# Fitting a Nanobody to a Helical Face of SLD5

A helical protein surface poses a mixed chemical problem: a partner must cover its hydrocarbon side chains without stranding the polar groups between them. The site studied here, on the DNA replication complex GINS protein SLD5 from Hamiltosporidium, set leucines and isoleucines among a tyrosine, a glutamate and several amides. The binder was a 115-residue nanobody. All structures and outcomes below came from computational prediction, not from laboratory measurement.

Target sequence: MTNADILNELIIIYRNEKNIKTLLPYKTSIIETIYSLIQSQQTYLNALKKNQIIKNIIEQELDTAKYFLKEYLKIRIKKLQIYFLTSKELLSSKEIIFQEKIVNLYKEKNIYVESEYKNTEYVGFICLKDIKQIFLDKNPVEIKNDDFFVAPLEEVYEYLYNNDIMIV

Starting nanobody: QVQLVESGGGLVQAGGSLRLSCAASGFTISIGLPAWYRQAPGKEREWVAAIGSLFGTKKYADSVKGRFTISRDNAKNTVYLQMNSLKPEDTAVYYCYVLRDRDYWGQGTQVTVSA

Co-folded model of the target and the binder:
Amino acid sequence: MTNADILNELIIIYRNEKNIKTLLPYKTSIIETIYSLIQSQQTYLNALKKNQIIKNIIEQELDTAKYFLKEYLKIRIKKLQIYFLTSKELLSSKEIIFQEKIVNLYKEKNIYVESEYKNTEYVGFICLKDIKQIFLDKNPVEIKNDDFFVAPLEEVYEYLYNNDIMIV
Amino acid sequence: QVQLVESGGGLVQAGGSLRLSCAASGFTISIGLPAWYRQAPGKEREWVAAIGSLFGTKKYADSVKGRFTISRDNAKNTVYLQMNSLKPEDTAVYYCYVLRDRDYWGQGTQVTVSA
Repeated sequence: MTNADILNELIIIYRNEKNIKTLLPYKTSIIETIYSLIQSQQTYLNALKKNQIIKNIIEQELDTAKYFLKEYLKIRIKKLQIYFLTSKELLSSKEIIFQEKIVNLYKEKNIYVESEYKNTEYVGFICLKDIKQIFLDKNPVEIKNDDFFVAPLEEVYEYLYNNDIMIV
Repeated sequence: QVQLVESGGGLVQAGGSLRLSCAASGFTISIGLPAWYRQAPGKEREWVAAIGSLFGTKKYADSVKGRFTISRDNAKNTVYLQMNSLKPEDTAVYYCYVLRDRDYWGQGTQVTVSA
């Protein structure tokens, strides 16, 4: 897996997280790899003494990677403020700490807290891989790369989790 | 031992095209930031194009924008410069450059564009 591959994965998880109302599983492995790449490139940039044109290109690419990382995390925090009863399985360790603070605030205010959230939305998606046969509305459908479909989120959740589709 | 070897230079008529190649050995080009520079007779070496290592962001000098295309093939450890719509002003020695822990330069390849 190349750096370009992992950065493309970041863009995909950002777009999926952005375009769905509820929280998706936190992509720990991707995010940890991205932090490592950013840190390594920042160290390299800081060591450079010459070649301002080349430094500017490195800075631009690093800023782009940082932008997508920050936006992914910010969208998740915004959703967690609304859906603060989201299962801890979907959250990072820092997100769990944030969730616990919100829950404690609601308990201090004696505000009623609902037990769970259901997402019944329909989503439009582009297929990122050739997938053999899947079932949409109980109908068998052959999926090719770049195909577009609309289906209930619950019917395609497995493929979203595996980054086989991109929500549009 | 780190080496950059250019190829693909030569003589071409104005309006023609050439594709320069730069093969790297002794290090992985995907980690570095490759660029092309050129030096015309009696002039200082000038930057032509560069391609970023993370997203492949391409940047060009104004004098070649729209005519030249930089690209790379990480599997072949090679960077390319496709030069289209060549002008006599493009006549120069073209140098491959990679920025990593330090500056690495190729030996250069002559490009001559006749009127």

Residues are numbered sequentially along each chain, not by an antibody scheme. In the starting model, the binder's CDR2 loop gathered around target Glu61, hydrogen bonding to it through the backbone of residues 53 to 57. Binder Leu33 in CDR1 rested on target Ile54, Ile57 and Ile58, while CDR3 met target Tyr44 and Leu48. Each candidate carried swaps in the binder and was compared with the incumbent, the best design up to that point.

## F55N

Binding after F55N was predicted to be greatly reduced. Phe55 in CDR2 had lain against target Leu7, Glu61, Thr64 and Ala65, with its backbone bonded to Glu61. The asparagine candidate could not be placed reliably. A small polar amide was probably a poor substitute for a ring covering so much nonpolar surface.

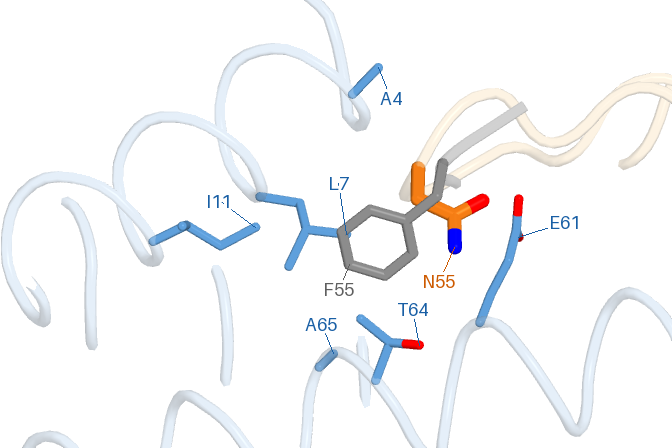
The F55N swap near target Leu7, Glu61, Thr64 and Ala65, with the old side chain in gray, the new one in orange and target residues in blue. These views use one predicted model apiece and draw its polar contacts as dashes; some don't hold up in repeat predictions, and the text doesn't count them.

## L54F and D101S

L54F with D101S lowered predicted binding relative to the incumbent. Leu54 in CDR2 had fitted against target Leu7, Gln41 and Glu61, whereas Asp101 in CDR3 had only grazed target Tyr44. No dependable pose emerged. Leu54 had more contacts to lose, but the pairing left the cause unassigned.

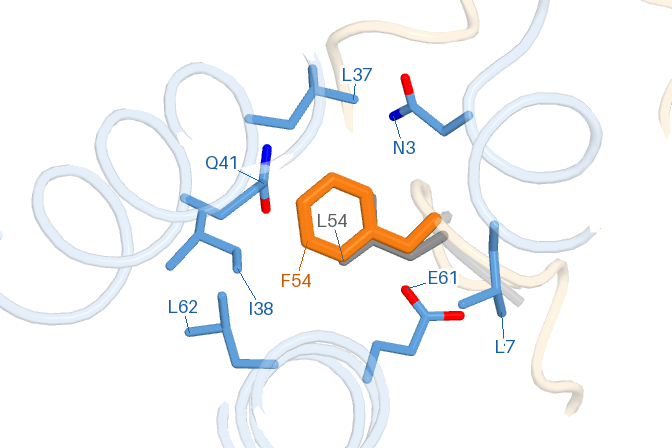
The L54F swap beside target Leu7, Leu37, Gln41 and Glu61.

## G52I

With G52I, predicted binding moved steeply downward. Gly52 in CDR2 had barely brushed target Ile57 and Glu61, and the candidate's placement was uncertain. Sparse contact need not mean spare room: a branched side chain may have crowded the target or distorted the loop that held Glu61.

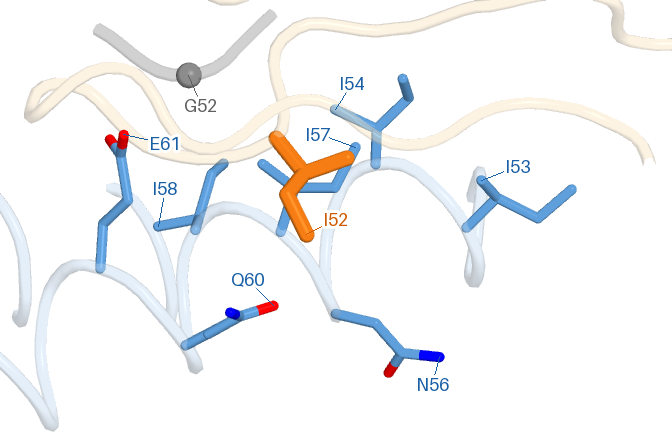
The G52I variant laid onto the earlier design's pose, near target Ile57, Ile58 and Glu61.

## G52V and R100E

After G52V and R100E, the binder was expected to lose affinity. Valine put a branched side chain where Gly52 had skimmed target Ile57 and Glu61. Glutamate reversed the charge of CDR3's Arg100, whose backbone had bonded to target Tyr44. The model found no convincing arrangement. Crowding at position 52 was again plausible, although the charge reversal could have contributed.

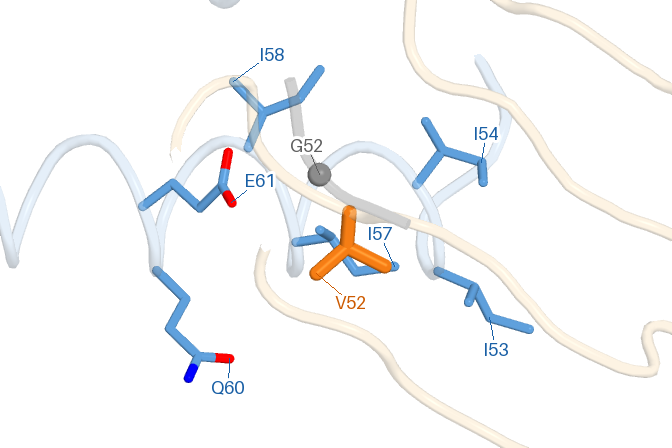
The G52V variant laid onto the earlier design's pose, near target Ile54, Ile57 and Glu61.

## G32F

G32F appeared to boost predicted binding. Gly32 in CDR1 had made no steady contact, but phenylalanine reached target Tyr44. Binder Ile31 also gained a backbone hydrogen bond to target Gln41, while binder Leu99 lost its contact with target Ile54. Covering more of the tyrosine with a nonpolar side chain probably outweighed that loss. This candidate became the incumbent.

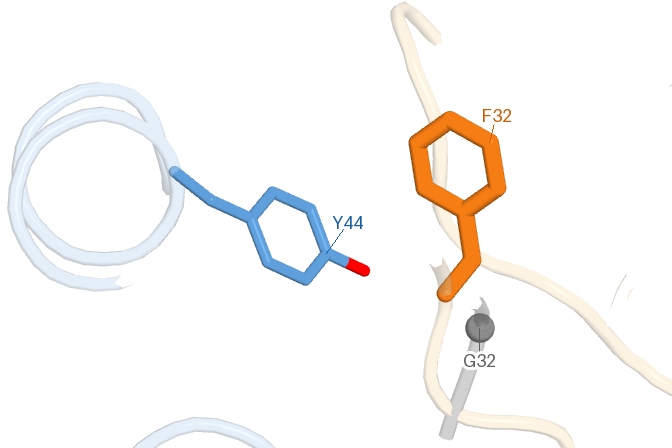
The G32F swap beside target Tyr44.

## L54F

Modelled binding after L54F alone was sharply reduced. In the new incumbent, Leu54 nestled among target Leu7, Gln41, Glu61 and Leu62, and its backbone bonded to Glu61 and the backbone of Ala4. With phenylalanine, no trustworthy pose remained. Since the ring was also hydrophobic, its bulk or flat shape was the likelier difficulty.

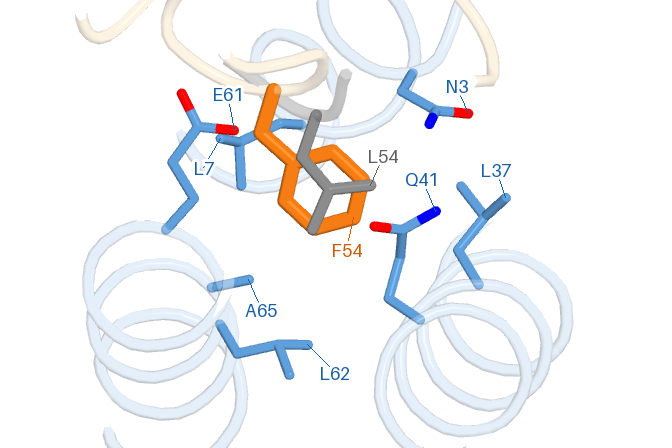
The L54F swap among target Leu7, Gln41, Glu61 and Leu62.

## L54D

The L54D candidate weakened predicted binding severely, and its position on the target was unresolved. Aspartate branches much as leucine does, but it would have brought a negative charge between target Leu7 and Leu62, close to the acidic Glu61. Similar shape apparently could not excuse unsuitable chemistry.

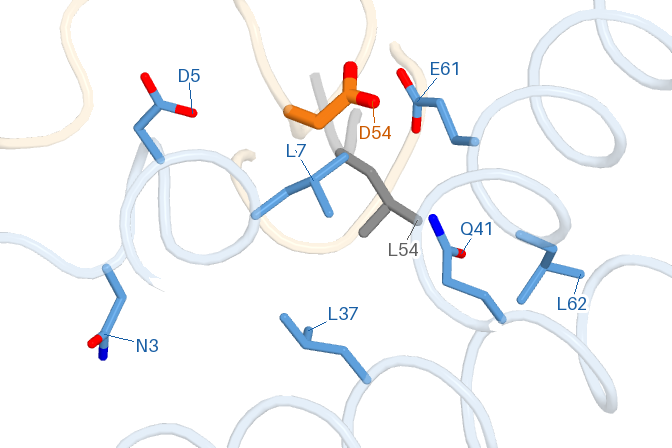
The L54D swap among target Leu7, Gln41, Glu61 and Leu62.

## L54Y and F55T

For L54Y with F55T, the computed direction of binding was strongly downward. These CDR2 neighbors had both touched target Leu7 and Glu61, and the candidate yielded no credible complex. One swap added bulk and the other removed the ring covering target Thr64 and Ala65, so either could have been responsible.

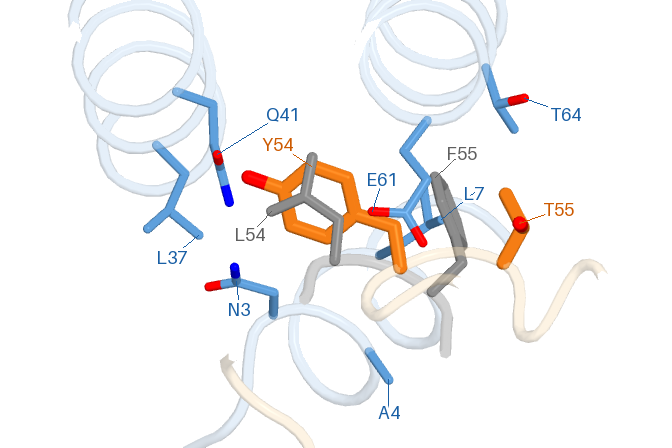
The L54Y and F55T swaps near target Leu7, Gln41, Glu61 and Thr64.

## L54Y

After L54Y alone, the binder showed a large predicted loss in affinity, again without a reliable pose. Tyrosine was therefore enough to cause such a decline with Phe55 intact. Like phenylalanine, it probably fitted poorly where leucine had sat between target Leu7, Gln41 and Leu62.

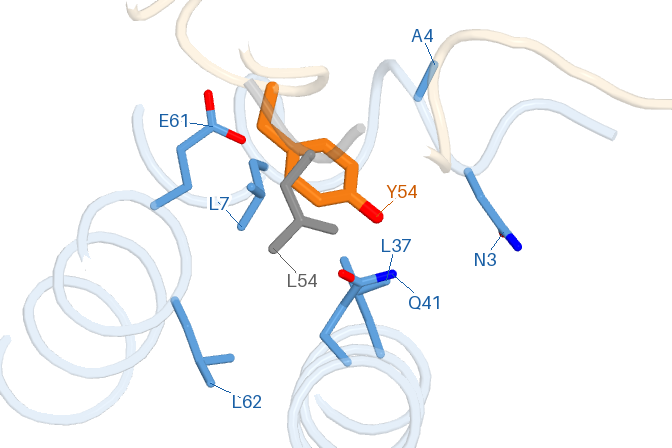
The L54Y swap among target Leu7, Gln41, Glu61 and Leu62.

## L33Y and L54H

L33Y with L54H appeared to compromise modelled binding badly. Leu33 had covered target Ile54, Ile57 and Ile58, and Leu54 had occupied the recess by target Leu7. Both aliphatic groups became rings bearing polar atoms, and the candidate could not be positioned with confidence. Because position 54 was already sensitive, the result said little about Tyr33 itself.

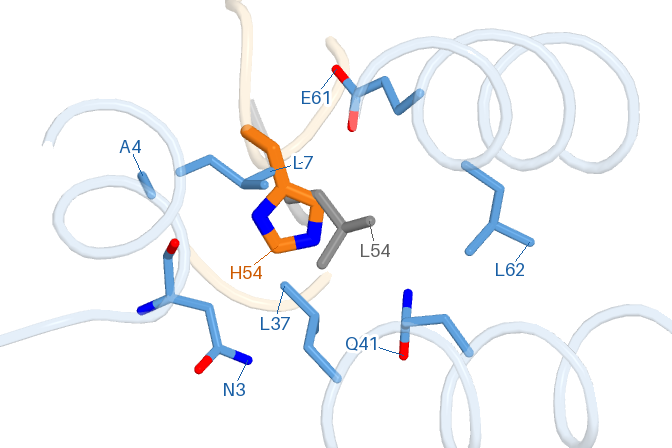
The L54H swap near target Leu7, Gln41, Glu61 and Leu62.

## I31N and L99F

Binding after I31N and L99F was predicted to improve. In CDR1, Asn31 kept the backbone hydrogen bond that isoleucine had made to target Gln41. In CDR3, Phe99 retained leucine's backbone bond to target Tyr44 and its contact with Leu48, and added packing against Tyr44 and Ala47. The broader ring offered a reasonable explanation, but neither swap was tested alone. Both passed into the new incumbent.

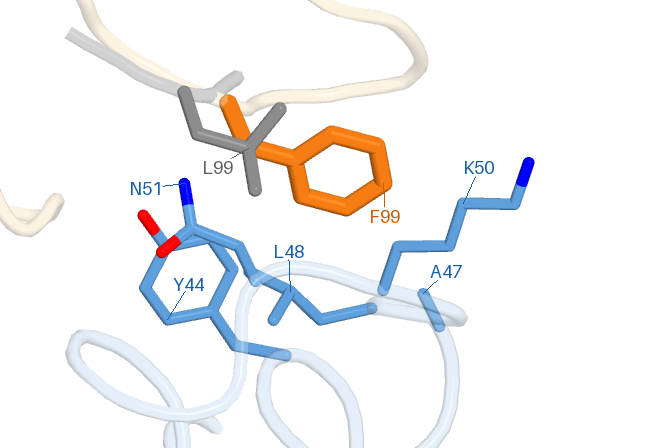
The L99F swap beside target Tyr44, Ala47 and Leu48.

## S30G

S30G raised predicted binding over the incumbent. Serine and glycine at this CDR1 position each made only glancing contact with target Asn3, so the visible changes lay nearby. Binder Asn31 gave up its bond to target Gln41 and instead packed against Asn3, hydrogen bonding to it through both backbone and side chain. Binder Ser53 lost a backbone bond to Asn3 and a bond to Gln41. Glycine's flexibility may have let the loop settle more comfortably. The swap was carried forward.

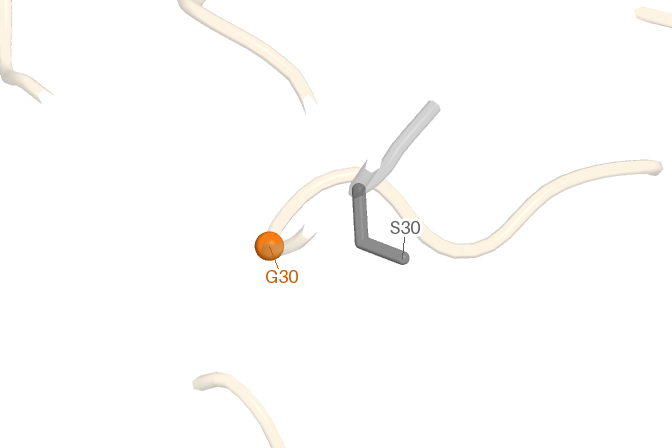
The S30G swap, with no target residue close enough to be drawn.

## L54Q

With L54Q, predicted binding turned sharply downward. Leu54 had by then packed against target Asn3, Leu7, Leu37, Gln41 and Glu61. Glutamine still touched Leu37 and Gln41 and made a backbone bond to Asn3, but it lost Leu7 and both the packing and the backbone bond at Glu61. Binder Asn31 also let go of Asn3. New contacts elsewhere, from binder Leu33 to Tyr44, Phe55 to Leu37 and Lys59 to Gln60, did not compensate. The polar amide seemed unable to hold the loop in leucine's seat.

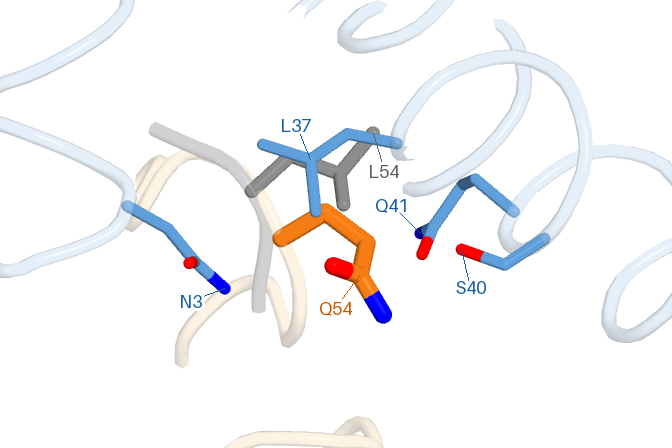
The L54Q swap near target Asn3, Leu37 and Gln41, with the old binder laid onto the new pose.

## L54Q and T57A

After L54Q and T57A, the binder was expected to suffer a large loss in affinity. Thr57 in CDR2 had touched target Ile57 and Glu61, bonding to the glutamate through its backbone and side chain. Alanine removed that hydroxyl, and no well-defined complex resulted. L54Q had been highly damaging alone, so the cost of T57A remained unknown.

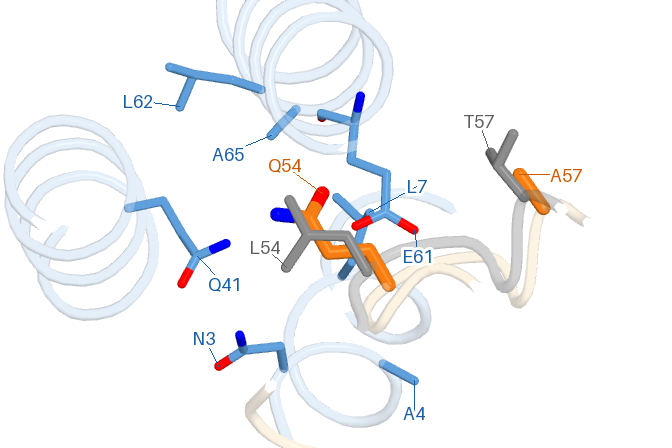
The L54Q and T57A swaps near target Leu7, Gln41 and Glu61.

## L54R

L54R appeared to undermine predicted binding heavily, leaving the pose in doubt. Arginine might in principle have paired with target Glu61, but it replaced a compact group lodged against target Leu7 and Leu37. Its length and charge probably suited that recess poorly.

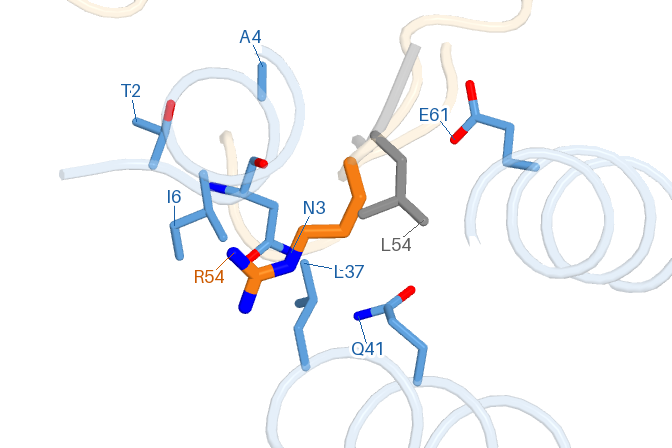
The L54R variant laid onto the earlier design's pose, near target Asn3, Leu37, Gln41 and Glu61.

## F32L

Predicted binding after F32L was essentially unchanged. Leucine packed against target Tyr44 as phenylalanine had, suggesting that nonpolar coverage mattered more there than aromaticity. Nearby, binder Asn31 traded its earlier contacts with target Asn3 for a side-chain bond to it and a backbone bond to Gln41, and binder Ser53 regained its backbone bond to Asn3. The incumbent kept Phe32.

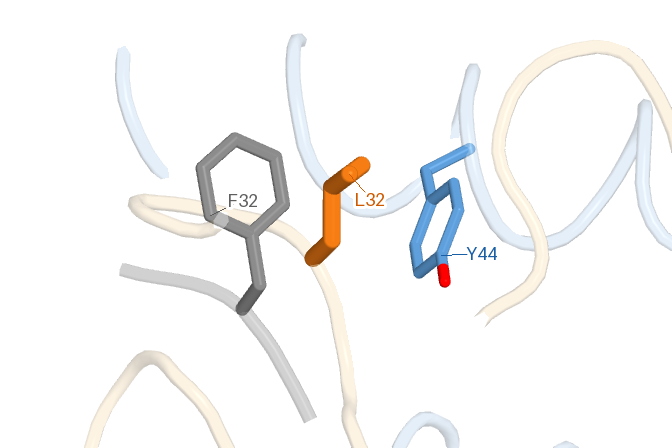
The F32L swap beside target Tyr44.

## The resulting design

The best design overall carried S30G, I31N, G32F and L99F. It was predicted to bind far better than the starting nanobody, and its interface was modelled with confidence.

Final nanobody: QVQLVESGGGLVQAGGSLRLSCAASGFTIGNFLPAWYRQAPGKEREWVAAIGSLFGTKKYADSVKGRFTISRDNAKNTVYLQMNSLKPEDTAVYYCYVFRDRDYWGQGTQVTVSA

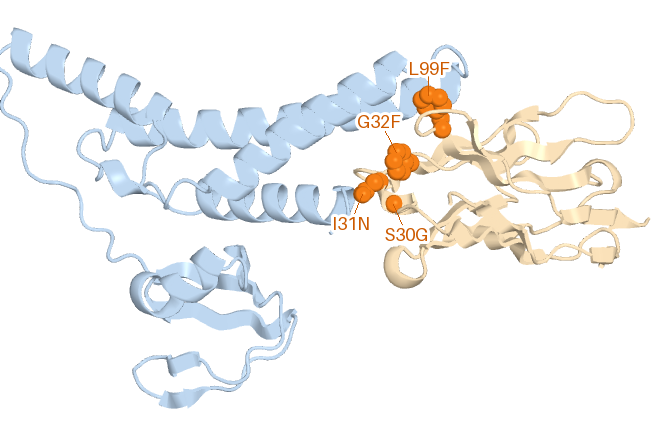
The whole final complex, with the target in pale blue, the binder in pale orange and side chains that differ from the start as orange spheres.

## What the target asked of a binder

The predictions favored leaving CDR2 intact, with its backbone hydrogen bonded to target Glu61. Binder position 54 needed a compact aliphatic side chain against target Leu7, Leu37 and Gln41: every aromatic, polar or charged replacement for leucine fared worse. Position 55 favored phenylalanine over a small polar group, covering target Leu7, Thr64, Ala65 and Phe68. Position 52 was best left as glycine, without branched bulk.

The predicted gains came at the flanks. Target Tyr44 favored a sizeable hydrophobic partner at binder position 32, either phenylalanine or leucine. Glycine at 30 was preferred to serine. Asn31, beside target Asn3, and Phe99, over target Tyr44, Ala47 and Leu48, were supported only as a pair. Binder Leu33 on the target's isoleucines and Thr57 at Glu61 also carried the modelled interface, though neither was tested alone. Overall, the models favored adding nonpolar coverage around Tyr44 while avoiding rings, charges and amides in the recess that held Leu54.